# A Nanobody Interface with SufU

The target was the Fe-S cluster assembly sulfur transfer protein SufU from Microbacteriaceae.

Target sequence: MSHELDDLYQQLILEHSRRPMGKGELDAPEGSITASHHEYNPSCGDELTLSIAANPETGELTDLKWEGQGCSISMASASILSQLFKEEGGFTLEEAETRIAAFREMIQSRGTIEPDEDLLGDAVALRGVSQFVMRVKCAMLGWVALEADLRHVRAALVRE

Starting nanobody, numbered sequentially along the chain: QVQLVESGGGLVQAGGSLRLSCAASGSIFIYATIGWYRQAPGKQRELVAAITPLGSTEYADSVKGRFTISRDNAKNTVYLQMNSLKPGDTAVYYCNLRLPYRRGAEDYWGQGTQVTVSS

Predicted starting complex, target first:
Amino acid sequence: MSHELDDLYQQLILEHSRRPMGKGELDAPEGSITASHHEYNPSCGDELTLSIAANPETGELTDLKWEGQGCSISMASASILSQLFKEEGGFTLEEAETRIAAFREMIQSRGTIEPDEDLLGDAVALRGVSQFVMRVKCAMLGWVALEADLRHVRAALVRE
Amino acid sequence: QVQLVESGGGLVQAGGSLRLSCAASGSIFIYATIGWYRQAPGKQRELVAAITPLGSTEYADSVKGRFTISRDNAKNTVYLQMNSLKPGDTAVYYCNLRLPYRRGAEDYWGQGTQVTVSS
Repeated sequence: MSHELDDLYQQLILEHSRRPMGKGELDAPEGSITASHHEYNPSCGDELTLSIAANPETGELTDLKWEGQGCSISMASASILSQLFKEEGGFTLEEAETRIAAFREMIQSRGTIEPDEDLLGDAVALRGVSQFVMRVKCAMLGWVALEADLRHVRAALVRE
Repeated sequence: QVQLVESGGGLVQAGGSLRLSCAASGSIFIYATIGWYRQAPGKQRELVAAITPLGSTEYADSVKGRFTISRDNAKNTVYLQMNSLKPGDTAVYYCNLRLPYRRGAEDYWGQGTQVTVSS
């Protein structure tokens, strides 16, 4: 394991925690499906609400915003998720689901899964968190909130 | 690389049931959308059912209520339970694994398994 690569990942995490991306209010065009979900870690008090706006015909995500407070890992993870969303120009529902599943696999694997950088981008920097049980929940808060939001969007599309 | 192996096809009388299995190699199964497609002679390949990484399902109208897709992540396997089979369900059934990479979606296909429904 390269110390230089570990130092880069630590700096990415610190930068995201200090200057978080996507923190703020949702920009939802009229007619959008919107969803919001609050996640709370009762062990440490970390909490976060993540909101999405989706195209009402396709379910494609057009905006993703969050607000919250907690440890640097939970804030950085939500910020990195927002960065990935922005770099992709939004997510289809499938794209979002795949990235949530890939991130969960990485963070819950205790280092046994090689993360897919093509799917996860800078989120691979959080791989080392998988070795710390208490920090896994921190890293997952935003991603679990997004998962709940996606279920809402899918339910809204089916009701038509 | 990813390998997909279908099984469970065969000959069955109308009204009968079959269960197709698709076993996938590799850890990418867990975060992929898995689908079953079918192609009858002279027809275009069509989606039958799909299941997303988080468990959402989609079905072709022609199979709703009769077919059920499911996944077992511990076994890297997707199943298609086909009930109340009709002669029109006769086709080669293909397993598909789809990954929406940032550079573009990639699809992996199995070799297919024949399903024949006799009247």

All structures and binding effects described here were inferred by computation rather than observed in experiments.

## CDR1, CDR2 and CDR3 along the target helix

The first design combined S27Y in CDR1 with P100D in CDR3 and was predicted to be severely damaging. Binder Ser27 had made no lasting contact, whereas Pro100 had rested against target Glu94, Glu95 and Thr98, with a backbone hydrogen bond to Arg99. The variant could not be placed reliably. An aspartate beside two glutamates was a plausible cause, though the swaps were not separated.

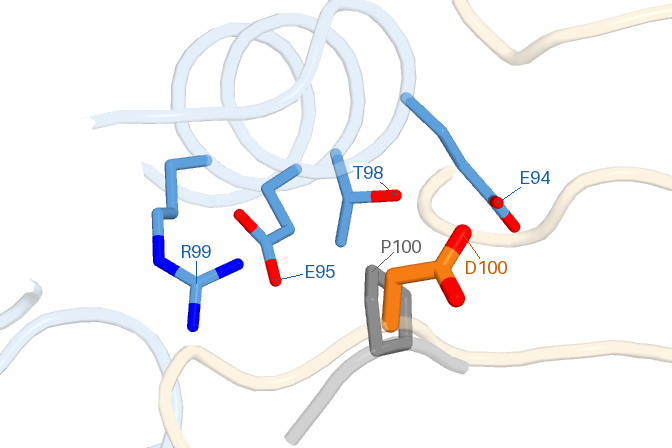
P100D overlaid on the earlier pose near target Glu94, Glu95, Thr98 and Arg99, with the old side chain gray, the new one orange and target residues blue. In every panel, a dashed line is a polar contact in that particular model; the text goes by what most predictions agree on, which may be fewer bonds.

Pairing I30F in CDR1 with L54W in CDR2 gave a design far inferior to the start by the score. Binder Ile30 had touched target Glu105, and binder Leu54 had lain against target Glu97 and Glu147, its backbone hydrogen-bonded to Glu97. No dependable pose emerged, so crowding by the larger rings remained a conjecture.

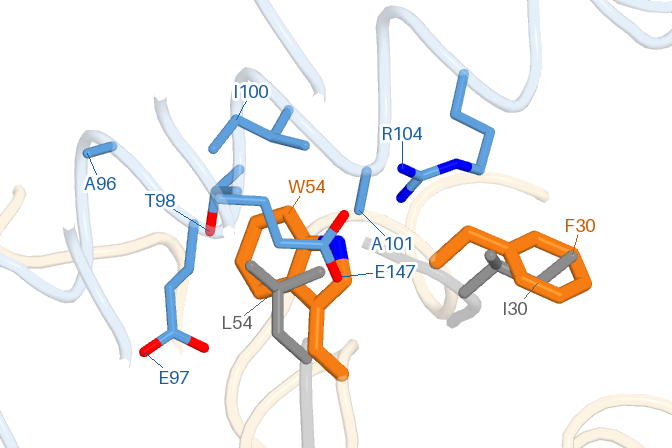
L54W and I30F overlaid on the earlier pose, near target Glu97, Ala101, Arg104 and Glu147.

P100S alone was expected to reduce affinity sharply. Serine kept the contact with target Glu95 but lost those with Glu94, Thr98 and Arg99, while binder Tyr31 traded packing against target Thr98 for Glu105. Since serine is uncharged, repulsion could not explain all the sensitivity of this position. The proline ring probably both covered the helix and held CDR3 in shape.

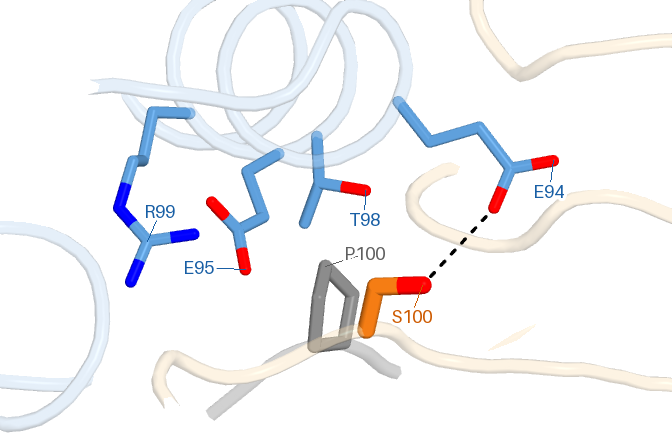
P100S beside target Glu94, Glu95, Thr98 and Arg99.

The CDR2 swap L54A was predicted to destabilize the complex greatly, and it yielded no trustworthy pose. A methyl group presumably could not replace the surface that leucine had laid against target Glu97 and Glu147. Even glutamates offer nonpolar packing along their methylene groups.

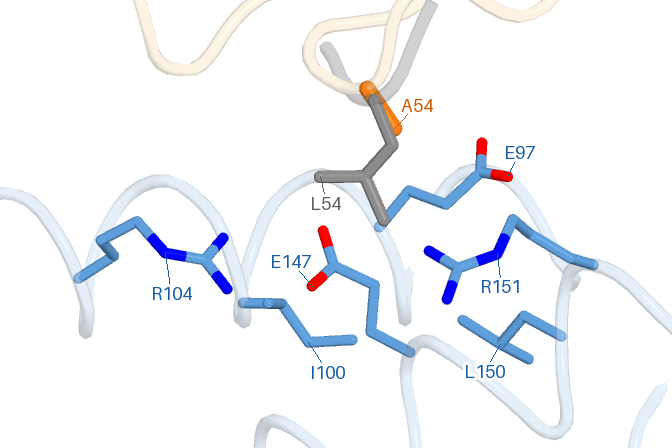
L54A among target Glu97, Ile100, Glu147 and Leu150.

With Y31W in CDR1 and P53R in CDR2, the next design was much inferior by the score. Binder Tyr31 had nestled among target Thr98, Ala101, Ala102 and Leu119, with a backbone hydrogen bond to Thr98, and binder Pro53 had leaned on target Glu97. The variant's placement was uncertain, and either larger side chain might have spoiled the fit.

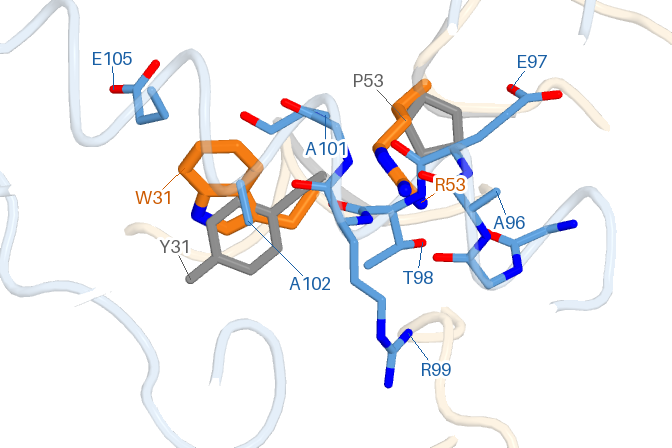
Y31W and P53R overlaid on the earlier pose, along target Glu97, Thr98, Ala101 and Ala102.

## CDR2 and the surface around target Glu97 and Arg154

L54F was predicted to be highly damaging. Phenylalanine still met target Glu97 and Glu147 and also reached Ile100, but the backbone hydrogen bond to Glu97 disappeared. Accommodating the ring may have displaced the loop, at a cost that the added hydrophobic contact did not repay.

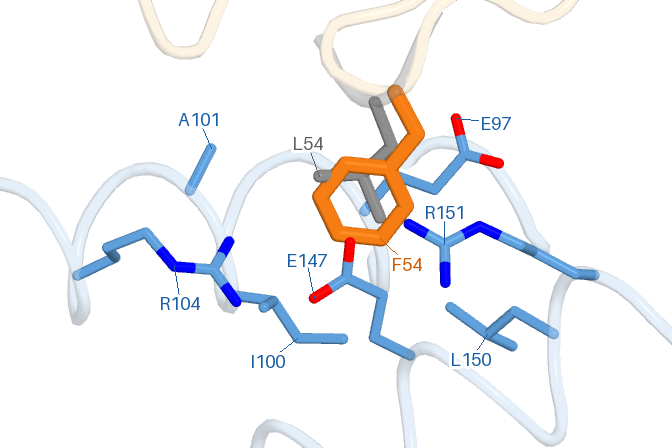
L54F near target Glu97, Ile100 and Glu147.

A design joining L54F to S56D in CDR2 and L99I in CDR3 was inferior by the score to the start, still the current lead. Binder Phe54 behaved as before. Asp56 replaced serine's hydrogen bond to target Arg154 with a salt bridge, but sat near the like charge of Glu97. Binder Ile99 grazed target Leu119 where leucine had grazed Thr98. Among other shifts, binder Thr33 and Thr52 lost their hydrogen bonds to target Glu94 and Glu97. The setback was smaller than with L54F alone, suggesting partial compensation by one or both added swaps.

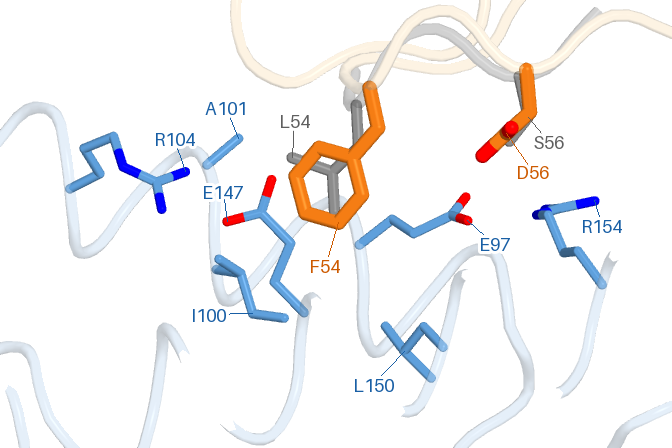
L54F and S56D with target Glu97, Ile100, Glu147 and Arg154.

On its own, P53R was expected to reduce affinity greatly. Arginine might seem a natural partner for target Glu97, which the proline had touched, yet no credible pose resulted. The compact ring and its restraint on the CDR2 backbone probably mattered more than charge. This swap could also have sufficed to explain the earlier result with Y31W.

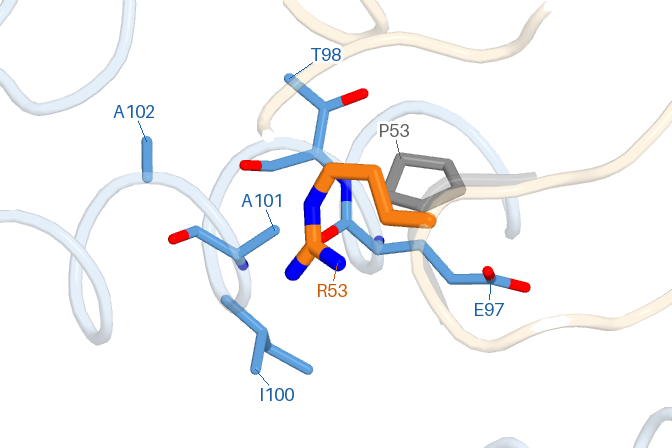
P53R overlaid on the earlier pose, beside target Glu97, Thr98 and Ala101.

The adjacent CDR2 swaps G55D and S56W were predicted to stabilize the complex. Binder Gly55 had only brushed target Glu97, and aspartate there made no persistent contact. Binder Trp56 gave up the hydrogen bond to target Arg154 but lay against both Arg151 and Arg154. Elsewhere, binder Tyr31 reached target Glu105, and binder Thr33 lost its bond to target Glu94. An indole ring suits arginine's flat, cationic group, making tryptophan the likelier contributor, although neither swap was isolated. Both were carried forward in the new lead.

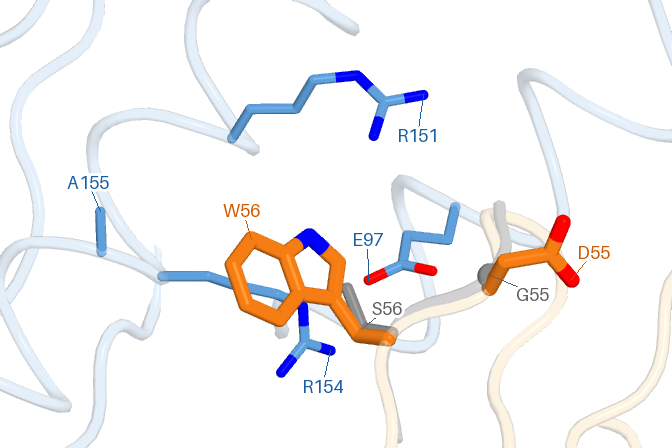
S56W and G55D near target Glu97, Arg151, Arg154 and Ala155.

## CDR3, its neighboring loops and the target's acidic patches

Together, P53G, R98N and P100D were far inferior to the current lead by the score. Binder Arg98 in CDR3 had formed a salt bridge with target Glu94, and both prolines had rested on the same helix. With no reliable pose, the cause was unresolved, but the design had removed two backbone restraints and made CDR3 more negative opposite an acidic surface.

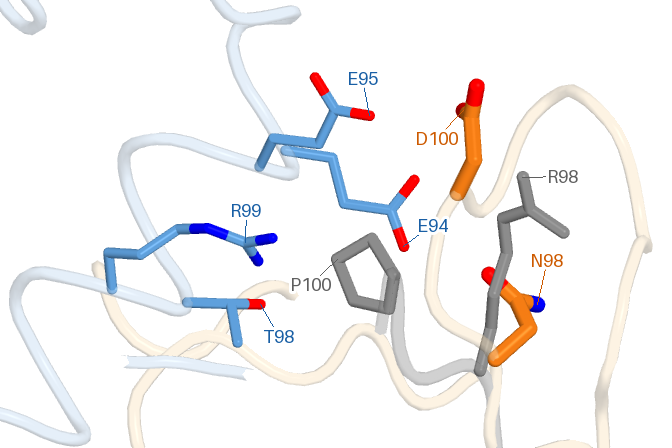
P100D and R98N overlaid on the earlier pose, facing target Glu94, Glu95, Thr98 and Arg99.

A large reduction in affinity was expected from D55E, R98Q and R102L. Binder Asp55 had no regular partner, but Arg98 had paired with target Glu94. Binder Arg102 had bridged to target Glu87 and Glu88 while touching Leu84, Asp118 and Leu119. The variant found no convincing placement, plausibly because neutral side chains could not replace those salt bridges.

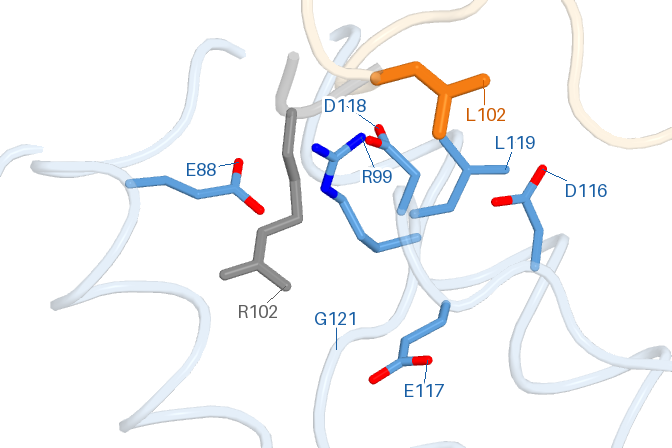
R102L overlaid on the earlier pose, near target Glu88, Asp118 and Leu119.

W56E with P100D was predicted to destabilize the complex severely, and its pose was again uncertain. Glutamate might have complemented target Arg151 and Arg154, but it displaced the tryptophan that had covered them, while the proline against target Glu94, Glu95 and Thr98 was also gone. Every design lacking binder Pro100 had fared badly, so W56E could not be judged separately.

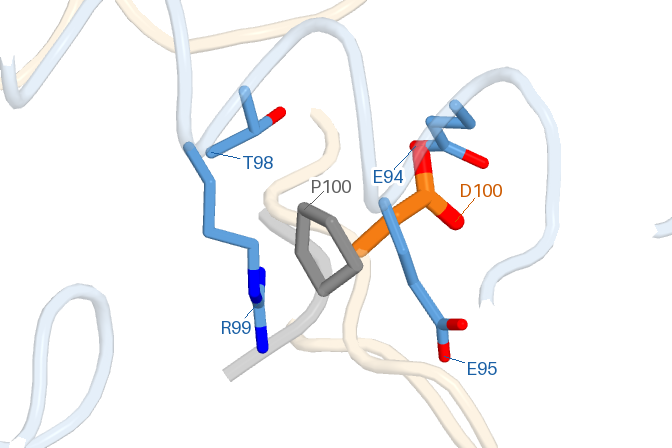
P100D overlaid on the earlier pose, beside target Glu94, Glu95 and Thr98.

The CDR3 swap L99V was predicted to be advantageous. Leucine had scarcely reached target Thr98, whereas valine settled against Leu119, although binder Ile30 and Tyr31 drew away from target Glu105. Isoleucine, also beta-branched, had only grazed Leu119 in a different background, so valine's smaller size may have allowed the closer hydrophobic fit. This design became the current lead.

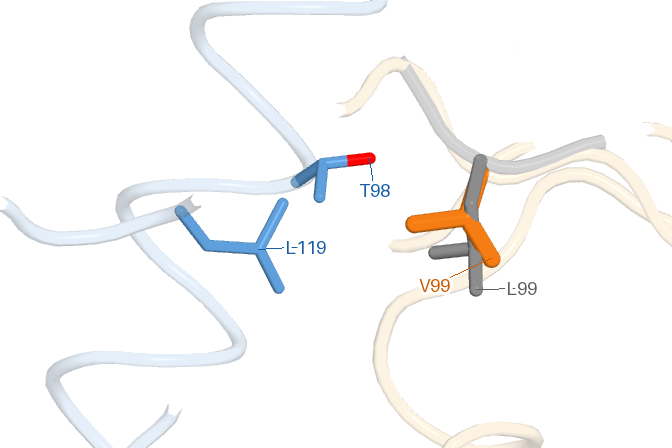
L99V with target Thr98 and Leu119.

Farther along CDR3, E106R was predicted to be tolerated, with essentially no change. Neither side chain held a contact with the target. Binder Arg102 gained a hydrogen bond between its backbone and that of target Asp118, while binder Arg103 lost its salt bridge to the same residue, changes that may have offset each other. The swap was not adopted.

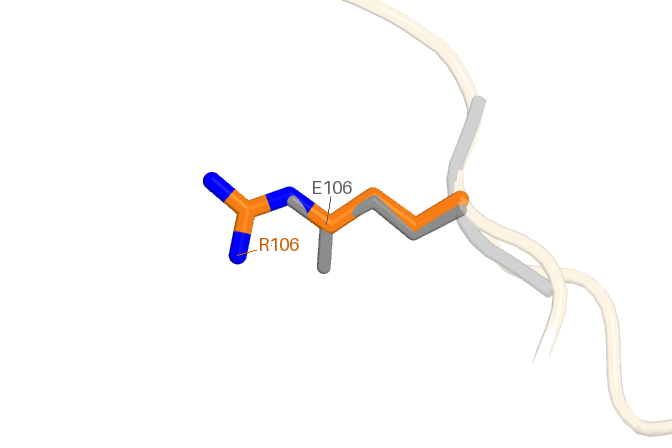
E106R, with no target residue close enough to be drawn.

R98N combined with Y101T, both in CDR3, was expected to reduce affinity. Binder Asn98 lost the salt bridge to target Glu94, and binder Thr101 kept tyrosine's contact with target Leu119 but not Asp118. Binder Val99 also left target Leu119, and binder Tyr31 lost its packing against Thr98, though CDR1 regained contact with target Glu105. The missing charge pair was a reasonable suspect, but neither swap was tested alone.

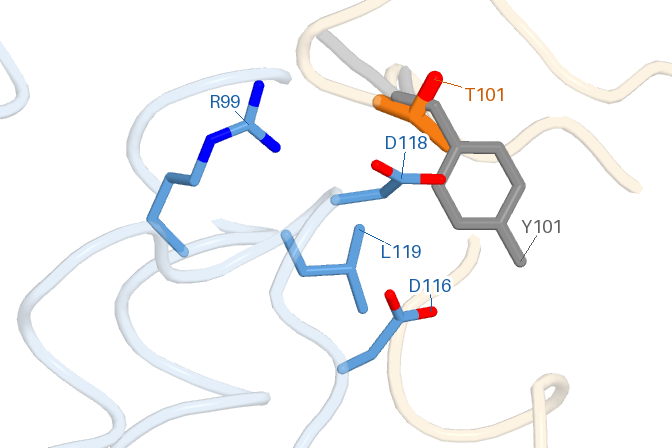
Y101T near target Arg99, Asp116, Asp118 and Leu119.

A design carrying I30R, Y101N and E106R was superior to the current lead by the score. Binder Ile30 had only skimmed target Ala101 and Glu105, whereas arginine formed a salt bridge with Glu105. Binder Asn101 retained target Leu119 but not Asp118. Binder Arg106 now paired with Asp116 in a target loop, which also gained a hydrogen bond from binder Tyr31. The new charge pairs may have outweighed the losses, which included binder Pro100's bond to target Arg99 and binder Arg102's bridge to target Glu87. Because E106R alone had been neutral, any benefit from it apparently depended on its companions. All three swaps were kept.

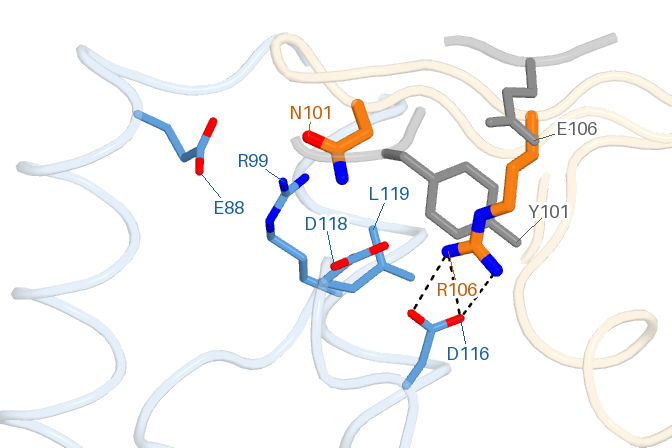
Y101N and E106R near target Glu88, Asp116, Asp118 and Leu119.

## The whole interface

That design was the best overall and far superior to the start by the score, with a confidently modelled interface. It carried I30R, G55D, S56W, L99V, Y101N and E106R.

Final sequence: QVQLVESGGGLVQAGGSLRLSCAASGSIFRYATIGWYRQAPGKQRELVAAITPLDWTEYADSVKGRFTISRDNAKNTVYLQMNSLKPGDTAVYYCNLRVPNRRGARDYWGQGTQVTVSS

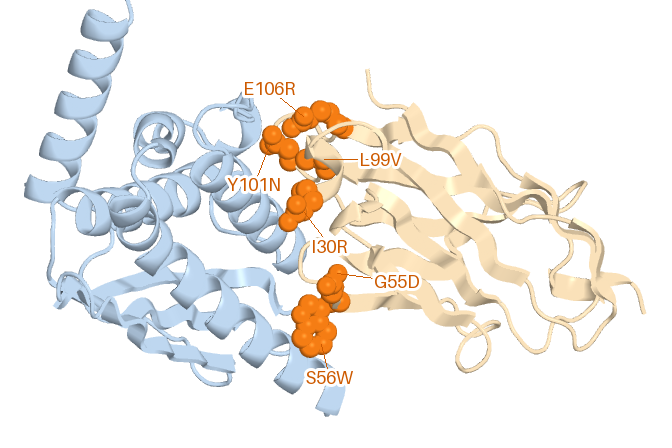
The final complex, with the target pale blue, the binder pale orange and the side chains that differ from the start as orange spheres.

The predictions favored a closely fitted core against the target helix bearing Glu94, Glu97 and Thr98. That core comprised binder Tyr31, prolines at 53 and 100, a medium-sized leucine at 54, and hydrogen-bonding threonines at 33 and 52. Beside it, a small valine at binder position 99 suited target Leu119, and tryptophan at 56, introduced with Asp55, appeared to suit target Arg154.

Around this core, the predictions favored arginines facing acidic residues. In the final model, binder Arg30 met target Glu105, Arg98 met Glu94, Arg102 met Glu60 and Glu95, Arg103 met Glu88, and Arg106 met Asp116. The predictions argued against replacing either binder proline, even with a complementary charge at 53, and against shrinking Leu54 or making it aromatic. They also disfavored combinations that removed the charge of Arg98 or Arg102.